# A helical minibinder against a phasin domain-containing protein

The target is a phasin domain-containing protein.

Target sequence: MYTDIFKTFNDQTEKTFGPLYQYNQLVAKNFTALTNLQLEAARQYADIGLAQLQANSQIRDVQGLVASGAKQLETMTRISQQMIEDGKKLAELSQEFKAALESLAADANKG

Starting binder sequence: LFLAAAEFVIRQTKANFLLNVALVPPAPDDDDDDDDDDDELKEEIKELFKKFLAKAARLEELMDKMAKQMAEMFDDYTSAQAAIFRLASSSSSQ

The predicted pose of the binder on its target:
């Protein structure tokens, strides 16, 4: 009897909080990956900006000015490549989240 | 956050390019036929400027696409949170 009351309480708690717990784990995992992606991308853009500042501090003449322009074009290309790569990672995270959420919703409906 | 960092670097690169163009001496008028070095520099700057504008337009498109992807992800989080809240509310009502 006393053990049956504990089992009943635990079963009710699991049915009520099971989906909430699984949702919280899903969001925490996905948001952590998104946060790490954002921090790494921001670091890479900052590194690009610092390299530009160092290159600009070394301009001495018109030939150096023209070379700086070509370097800035190369920098724009590097930024484009980085943004394409980040976009692919974002799409993967978004698809992972949607797929896991659909799986969670399907499991909740079985219960 | 990373979109803000990307926008800062793009703006920094645009400003540096415009400063570089502004510091190049203006080409003389057509009165000087013997200055082939100035004409070659002028064409090189013009070509760099044209390439830079194309890259800037491409980056603006990428920024818009990334902003939409981020907004979609936050909408997905919000929708999932609302669904969980409805589930918790239904359990409390029963």
């Amino acid at each position: 009897m006393y053990t049956d009351i504990f089992k009943t309480f635990n079963d009710q708690t699991e049915k009520t909080f099971g989906p909430l717990y699984q949702y919280n784990q899903l969001v925490a995992k996905n948001f952590t990956a998104l946060t790490n992606l954002q921090l790494e991308a921001a670091r890479q853009y900052a590194d690009i900006g610092l390299a530009q500042l160092q290159a600009n501090s070394q301009i001495r003449d018109v030939q150096g000015l023209v070379a700086s322009g070509a370097k800035q074009l190369e920098t724009m290309t590097r930024i484009s490549q980085q943004m394409i790569e980040d976009g692919k990672k974002l799409a993967e995270l978004s698809q992972e989240f949607k797929a896991a959420l659909e799986s969670l919703a399907a499991d909740a409906n079985k219960g | 956050l990373f979109l803000a960092a990307a926008e800062f670097v793009i703006r920094q690169t645009k400003a540096n390019f415009l400063l570089n163009v502004a510091l190049v001496p203006p080409a003389p008028d057509d009165d000087d036929d013997d200055d082939d070095d100035d004409d070659e520099l002028k064409e090189e700057i013009k070509e760099l400027f044209k390439k830079f504008l194309a890259k800037a337009a491409r980056l603006e498109e990428l920024m818009d696409k990334m902003a939409k992807q981020m907004a979609e992800m936050f909408d997905d989080y919000t929708s999932a949170q609302a669904a969980i809240f409805r589930l918790a509310s239904s359990s409390s009502s029963q």

All structures and outcomes here are computed rather than measured, with each mutation judged by comparing predicted interfaces.

## The ends of the binder's second helix

The predicted effect of L41I on binding is neutral. In the binder's second helix, Leu41 only grazes the target's Val62 and Val66, and isoleucine makes no lasting contact. Exchanging one hydrophobic isomer for another probably matters little where so little is touched. The starting design remains the incumbent.

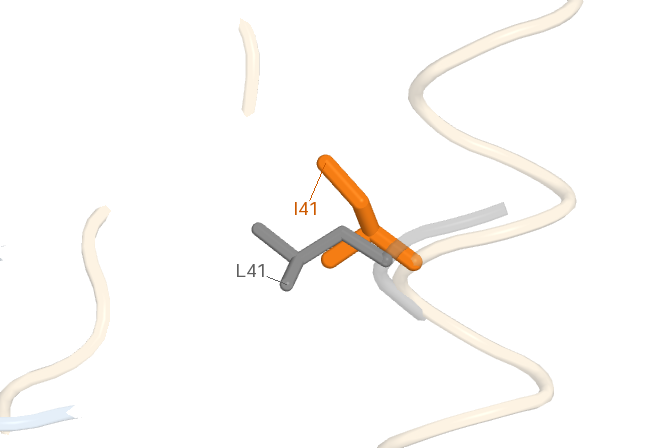
The L41I site, with the old binder laid onto the new pose, the old side chain gray and the new one orange; target residues, blue in the close-ups, are too distant to be drawn here. Here and below, any dashes link polar atoms that lie close in one sampled model; the text follows the consensus of the predictions, so the two can differ.

With A80G, affinity for the target is expected to increase greatly. Ala80, far along the same helix, rests against the target's Tyr23 and Leu101, which glycine hardly reaches. Elsewhere, the binder's Val9, Asn16 and Phe74 gain contact with the target's Ile48, Gln72 and Phe31, respectively, while backbone hydrogen bonds to the target's Gln38 and Gln72 disappear. Glycine usually destabilizes a helix, but removing the methyl group here may let the partners settle into a better overall fit. This mutant becomes the incumbent.

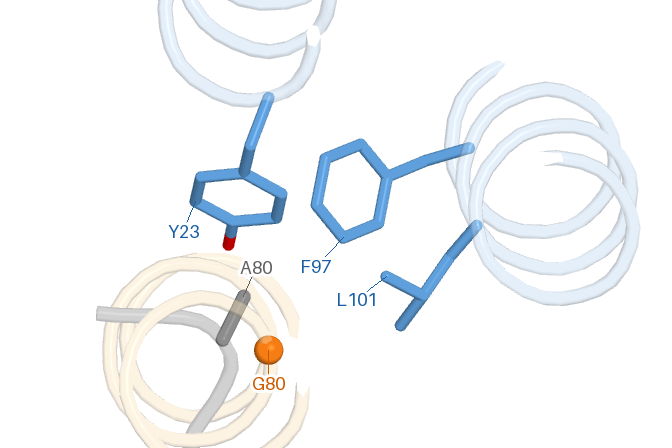
A80G beside the target's Tyr23, Phe97 and Leu101.

## Around the target's Met83

The next mutant, L59F, is predicted to bind more loosely than the incumbent. Leu59, midway along the binder's second helix, lies against the target's Met76, Ile79 and Ser80. Phenylalanine keeps these partners and adds Met83, but contacts shift on the first helix, where the binder's Val9, Ile10 and Asn16 lose the target's Ile48, Ile79 and Gln72. The rigid ring may be too bulky for a site that leucine already fills, so leucine stays.

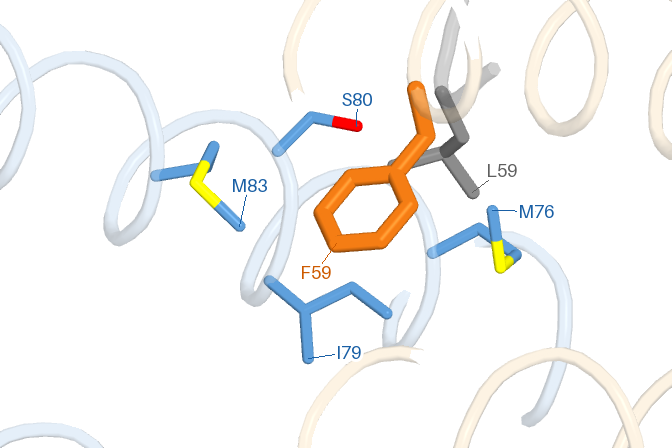
L59F among the target's Met76, Ile79, Ser80 and Met83.

In terms of predicted binding, the A6I mutant is improved. Ala6, in the binder's first helix, touches only the target's Tyr45, whereas isoleucine spans both Tyr45 and Met83. The longer hydrocarbon side chain plausibly fills spare room between an aromatic ring and a flexible methionine, linking two separate stretches of the target. A6I joins A80G in the incumbent.

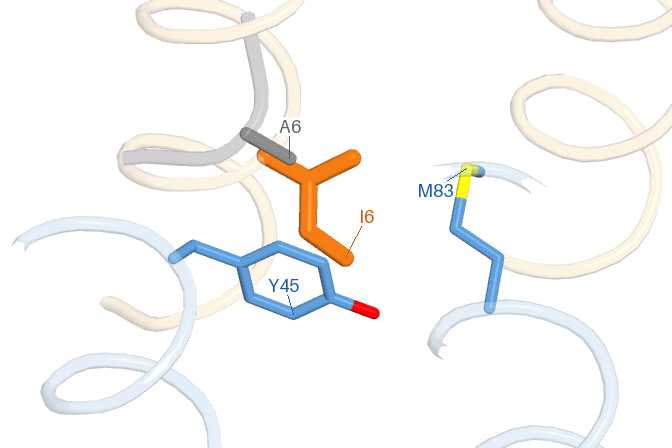
A6I with the target's Tyr45 and Met83.

## Near the target's Gln72 and Tyr23

In the model, F17T appears to leave the binder worse at binding the target. Phe17 extends from the first helix over the target's Gly69, Gln72 and Leu73, while threonine keeps hold of none of them. The binder's nearby Thr13 also loses its hydrogen bond to the target's Gln52. A glycine leaves an open patch on a helix, which a broad ring can probably cover and a short polar side chain cannot. Phe17 is retained.

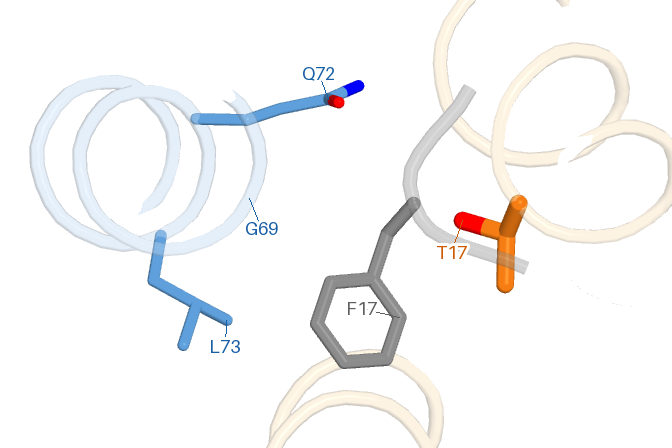
F17T opposite the target's Gly69, Gln72 and Leu73.

The computed effect of I84A on binding is detrimental. Near the end of the binder's second helix, Ile84 nestles among the target's Pro19, Leu20, Tyr23, Leu101 and Leu104. Alanine reaches only Leu20 and Tyr23. The isoleucine seems to act as a hydrophobic plug between the target's N-terminal and C-terminal regions, and shortening it gives up the C-terminal side. The mutation is dropped.

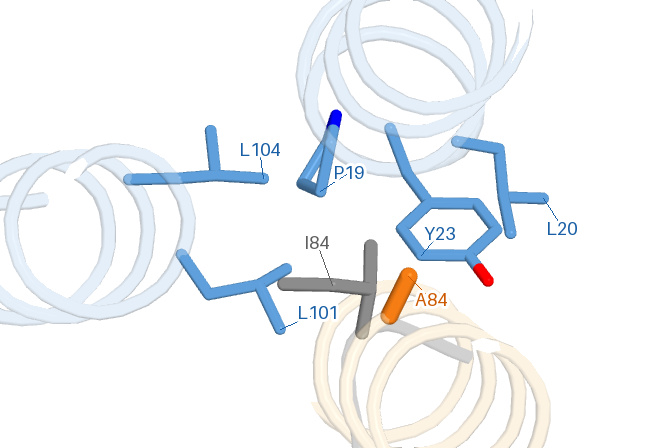
I84A among the target's Pro19, Leu20, Tyr23, Leu101 and Leu104.

With N16T, predicted affinity decreases. Asn16, on the binder's first helix, forms a hydrogen bond to the target's Asn56 and leans against Gln72. Threonine touches both residues but no longer makes the bond. Its hydroxyl sits closer to the backbone than the asparagine amide does, so it may lack the necessary reach or direction. The incumbent keeps Asn16.

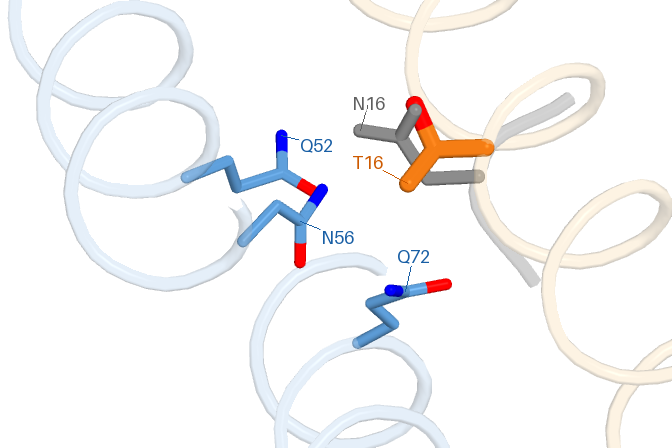
N16T near the target's Gln52, Asn56 and Gln72.

## Beside the target's Ser68

The N20D mutant is modelled as a tighter binder than the incumbent. Asn20, toward the end of the binder's first helix, touches the target's Leu65 and forms a hydrogen bond to Ser68. Aspartate keeps that bond, leaves Leu65 to lie against Ser68 and Gly69, and adds a hydrogen bond to the Gly69 backbone. Its oxygen atoms suit a small polar site, and the closer seating against Ser68 may account for the gain. N20D is carried forward with A6I and A80G.

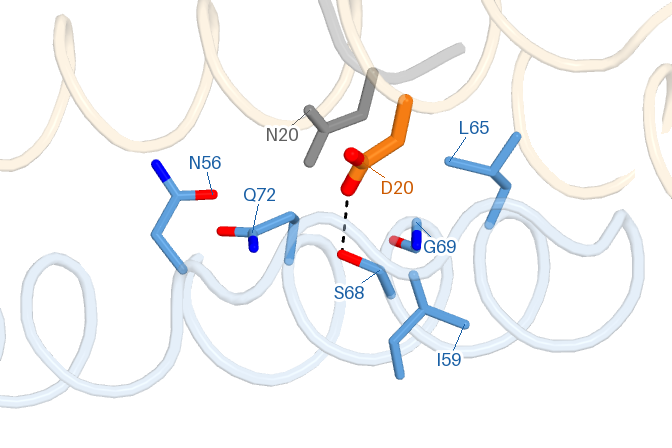
N20D with the target's Asn56, Ile59, Leu65, Ser68, Gly69 and Gln72.

Predicted binding is impaired in the D20L mutant. The binder's Asp20 is hydrogen-bonded to the target's Ser68 and Gly69, but leucine has no polar group to offer and lies against Leu65 and Val66 instead. Contacts also rearrange at the far end of the first helix. The new hydrophobic contact apparently does not make up for the lost polar attachment, and aspartate stays.

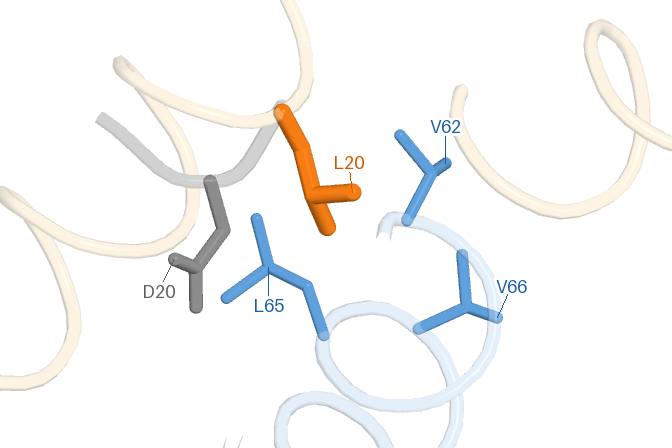
D20L with the target's Val62, Leu65 and Val66, the old binder laid onto the new pose.

## The binder's C-terminal end

In the model, Q81F leaves the binder no better or worse at binding the target. Gln81, late in the second helix, contacts the target's Tyr23 and shares a backbone hydrogen bond with it. Phenylalanine preserves both interactions and also reaches the target's Leu20. A backbone bond can survive a change of side chain, which may explain the tolerance, and the added hydrophobic contact brings no evident benefit. The incumbent is unchanged.

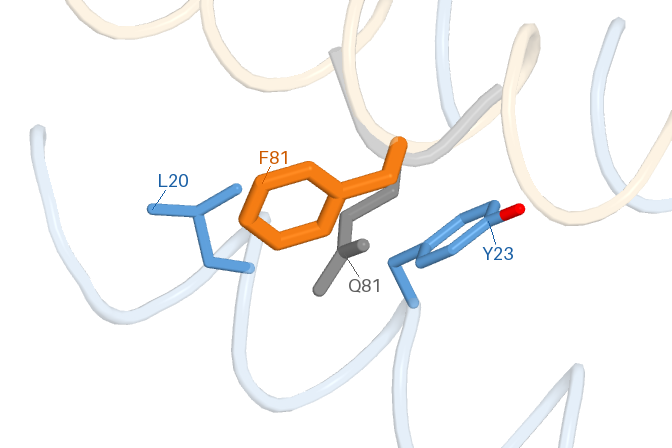
Q81F beside the target's Leu20 and Tyr23.

The predicted effect of S90P is neutral. Position 90 lies in the binder's tail, beyond the second helix, and neither serine nor proline engages the target in a sustained way. Proline restricts the backbone, but in a loop outside the interface this probably costs little. Serine is kept.

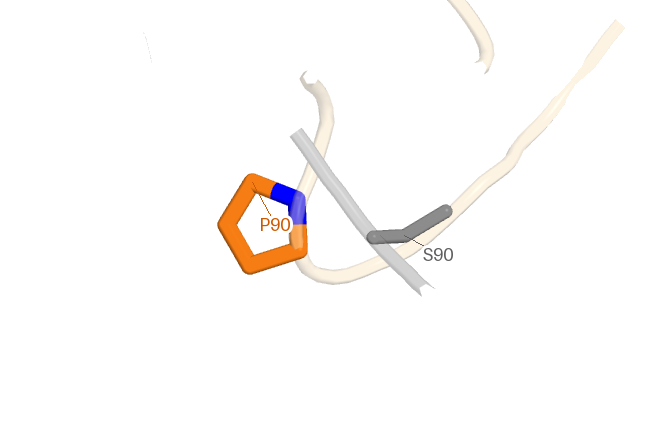
S90P, with no target residue close enough to be drawn.

## Along the binder's first helix

With K14N, affinity is expected to fall sharply. Lysine and asparagine at this first-helix position both merely brush the target's Met76, so their own contacts do not explain the result. Nearby, the binder's Thr13 loses its hydrogen bond to the target's Gln52 and its contact with Thr75, and the binder's Phe17 loses the target's Gly69. Asparagine favors helices less than lysine does and might unsettle the segment carrying these residues. Lys14 remains.

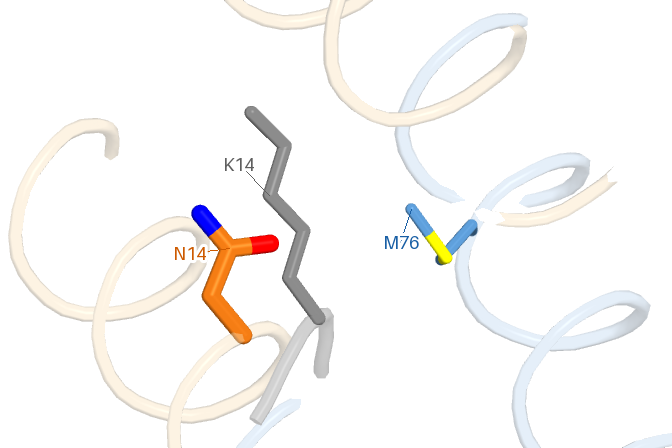
K14N near the target's Met76.

The D20S mutant is predicted to bind about as tightly as the incumbent. Like the binder's Asp20, serine lies against the target's Ser68 and forms a hydrogen bond to it, although it gives up the interactions with Gly69. Neither the negative charge nor the Gly69 bond therefore seems essential. Aspartate and serine share a close polar fit against Ser68, whereas the less favored asparagine and leucine both rest on the target's Leu65. The incumbent retains Asp20.

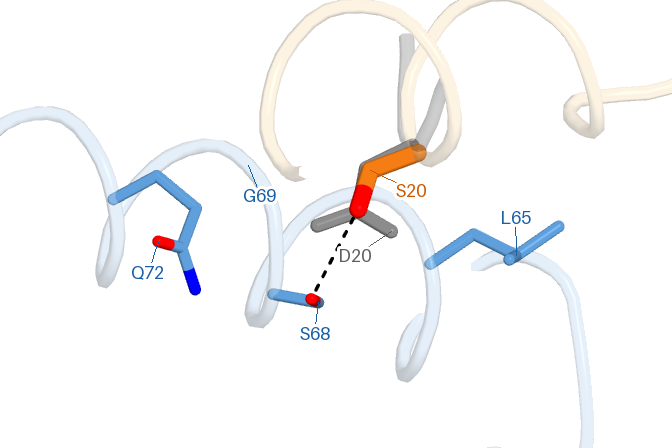
D20S with the target's Leu65, Ser68, Gly69 and Gln72.

## The nonpolar faces of both helices

In terms of predicted binding, the L62R mutant is severely impaired. Leu62, in the binder's second helix, sits against the target's Ser80, Met83 and Ile84. Arginine keeps the latter two but loses Ser80, and the binder's Asn16 and Phe17 lose the target's Gln72 and Leu73. A long, charged side chain is probably costly to accommodate on this largely nonpolar patch, and the disturbance seems to spread to the other helix. Leucine is retained.

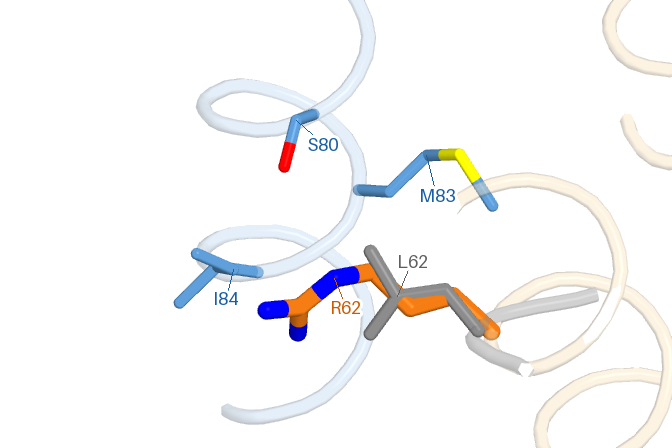
L62R against the target's Ser80, Met83 and Ile84.

In the model, A5W leaves the binder much worse at binding the target. Ala5, near the start of the first helix, meets the target's Ala42, while tryptophan lies against Tyr45 and Ala46 instead. Farther along, the binder's Thr13 loses its hydrogen bond to the target's Gln52 and its contacts with Gln72 and Thr75. Two facing alanines allow helices to approach closely, and the large indole ring may lever the binder's helix out of position. Ala5 stays.

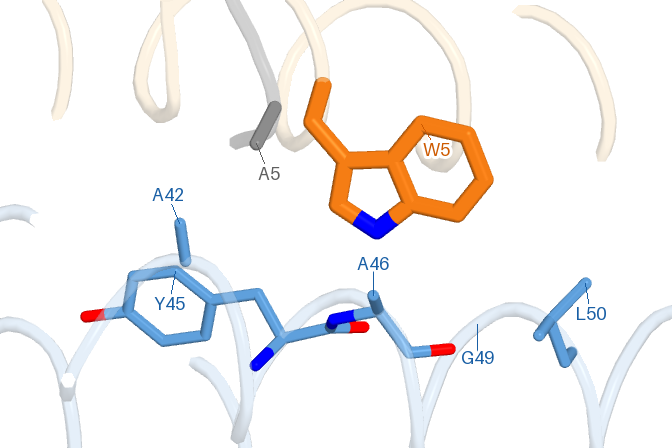
A5W with the target's Ala42, Tyr45, Ala46, Gly49 and Leu50.

The computed effect of K51D on binding is neutral. Lysine and aspartate at this second-helix position both touch the target's Leu73, although in the mutant the binder's Lys55 loses its hydrogen bond to the target's Thr77. Tolerance of a charge reversal suggests that position 51 lies at the rim, where the charged group can stay in water. The mutation is not carried forward.

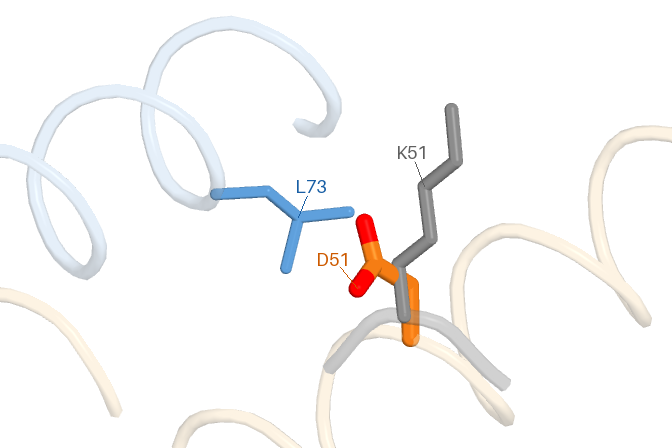
K51D beside the target's Leu73.

With F52A, predicted affinity drops steeply. The binder's Phe52 covers the target's Leu73 and Met76, which alanine scarcely reaches. On the first helix, the binder's Thr13 and Asn16 both lose contact with the target's Gln72. Removing the ring likely leaves a hydrophobic gap and deprives the neighboring helix of support. Phenylalanine is kept.

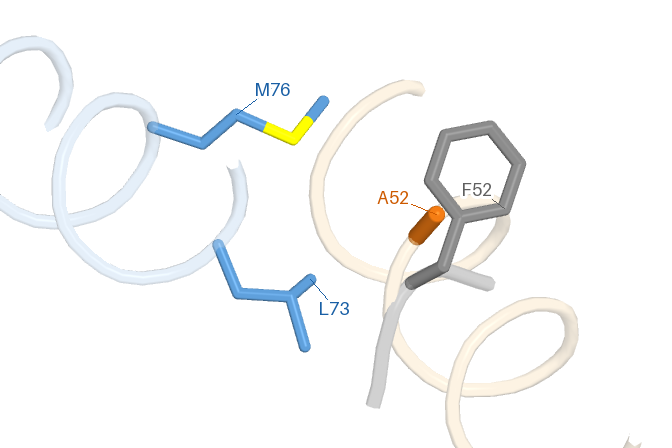
F52A opposite the target's Leu73 and Met76.

## The whole interface

The best design overall is A6I/N20D/A80G, which is predicted to bind far better than the starting design, with a confidently modelled interface.

Final binder sequence: LFLAAIEFVIRQTKANFLLDVALVPPAPDDDDDDDDDDDELKEEIKELFKKFLAKAARLEELMDKMAKQMAEMFDDYTSGQAAIFRLASSSSSQ

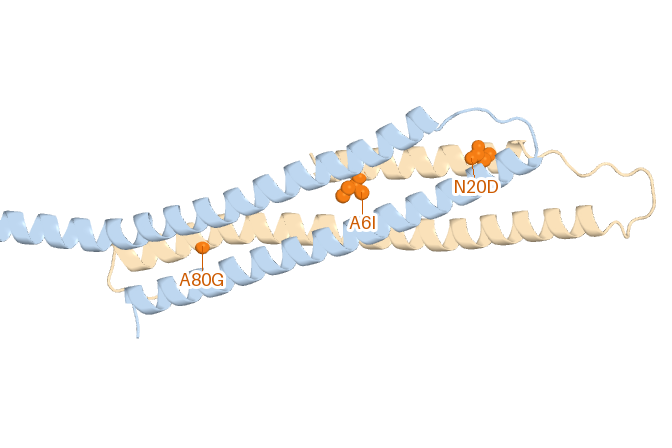
The final complex, with the target pale blue, the binder pale orange and the side chains that differ from the start shown as orange spheres.

The predictions favor two helices presenting well-fitted hydrophobic side chains along the target. Aromatic rings at binder positions 17 and 52 cover the target's surface from Gly69 to Met76. Branched aliphatic residues suit the rest: the binder's Ile6 against the target's Tyr45 and Met83, Leu59 and Leu62 around the target's Ser80, and Ile84 between the target's terminal regions. Small residues are preferred at close approaches, with alanine at binder position 5 and glycine at 80.

The favored polar residues are asparagine at binder position 16, near the target's Asn56 and Gln72, and aspartate or serine at 20, against the target's Ser68. Lysine is much preferred to asparagine at binder position 14, despite little direct contact. Binder positions 41, 51, 81 and 90 tolerate the substitutions tried.

The predictions argue against shrinking the binder's anchors at 17, 52 and 84, adding aromatic bulk at 5 or 59, placing arginine at 62, or replacing the polar side chain at 20 with leucine. Touching more of the target is not enough in itself, and a side chain appears to help most when it suits its own site and leaves both helices well seated.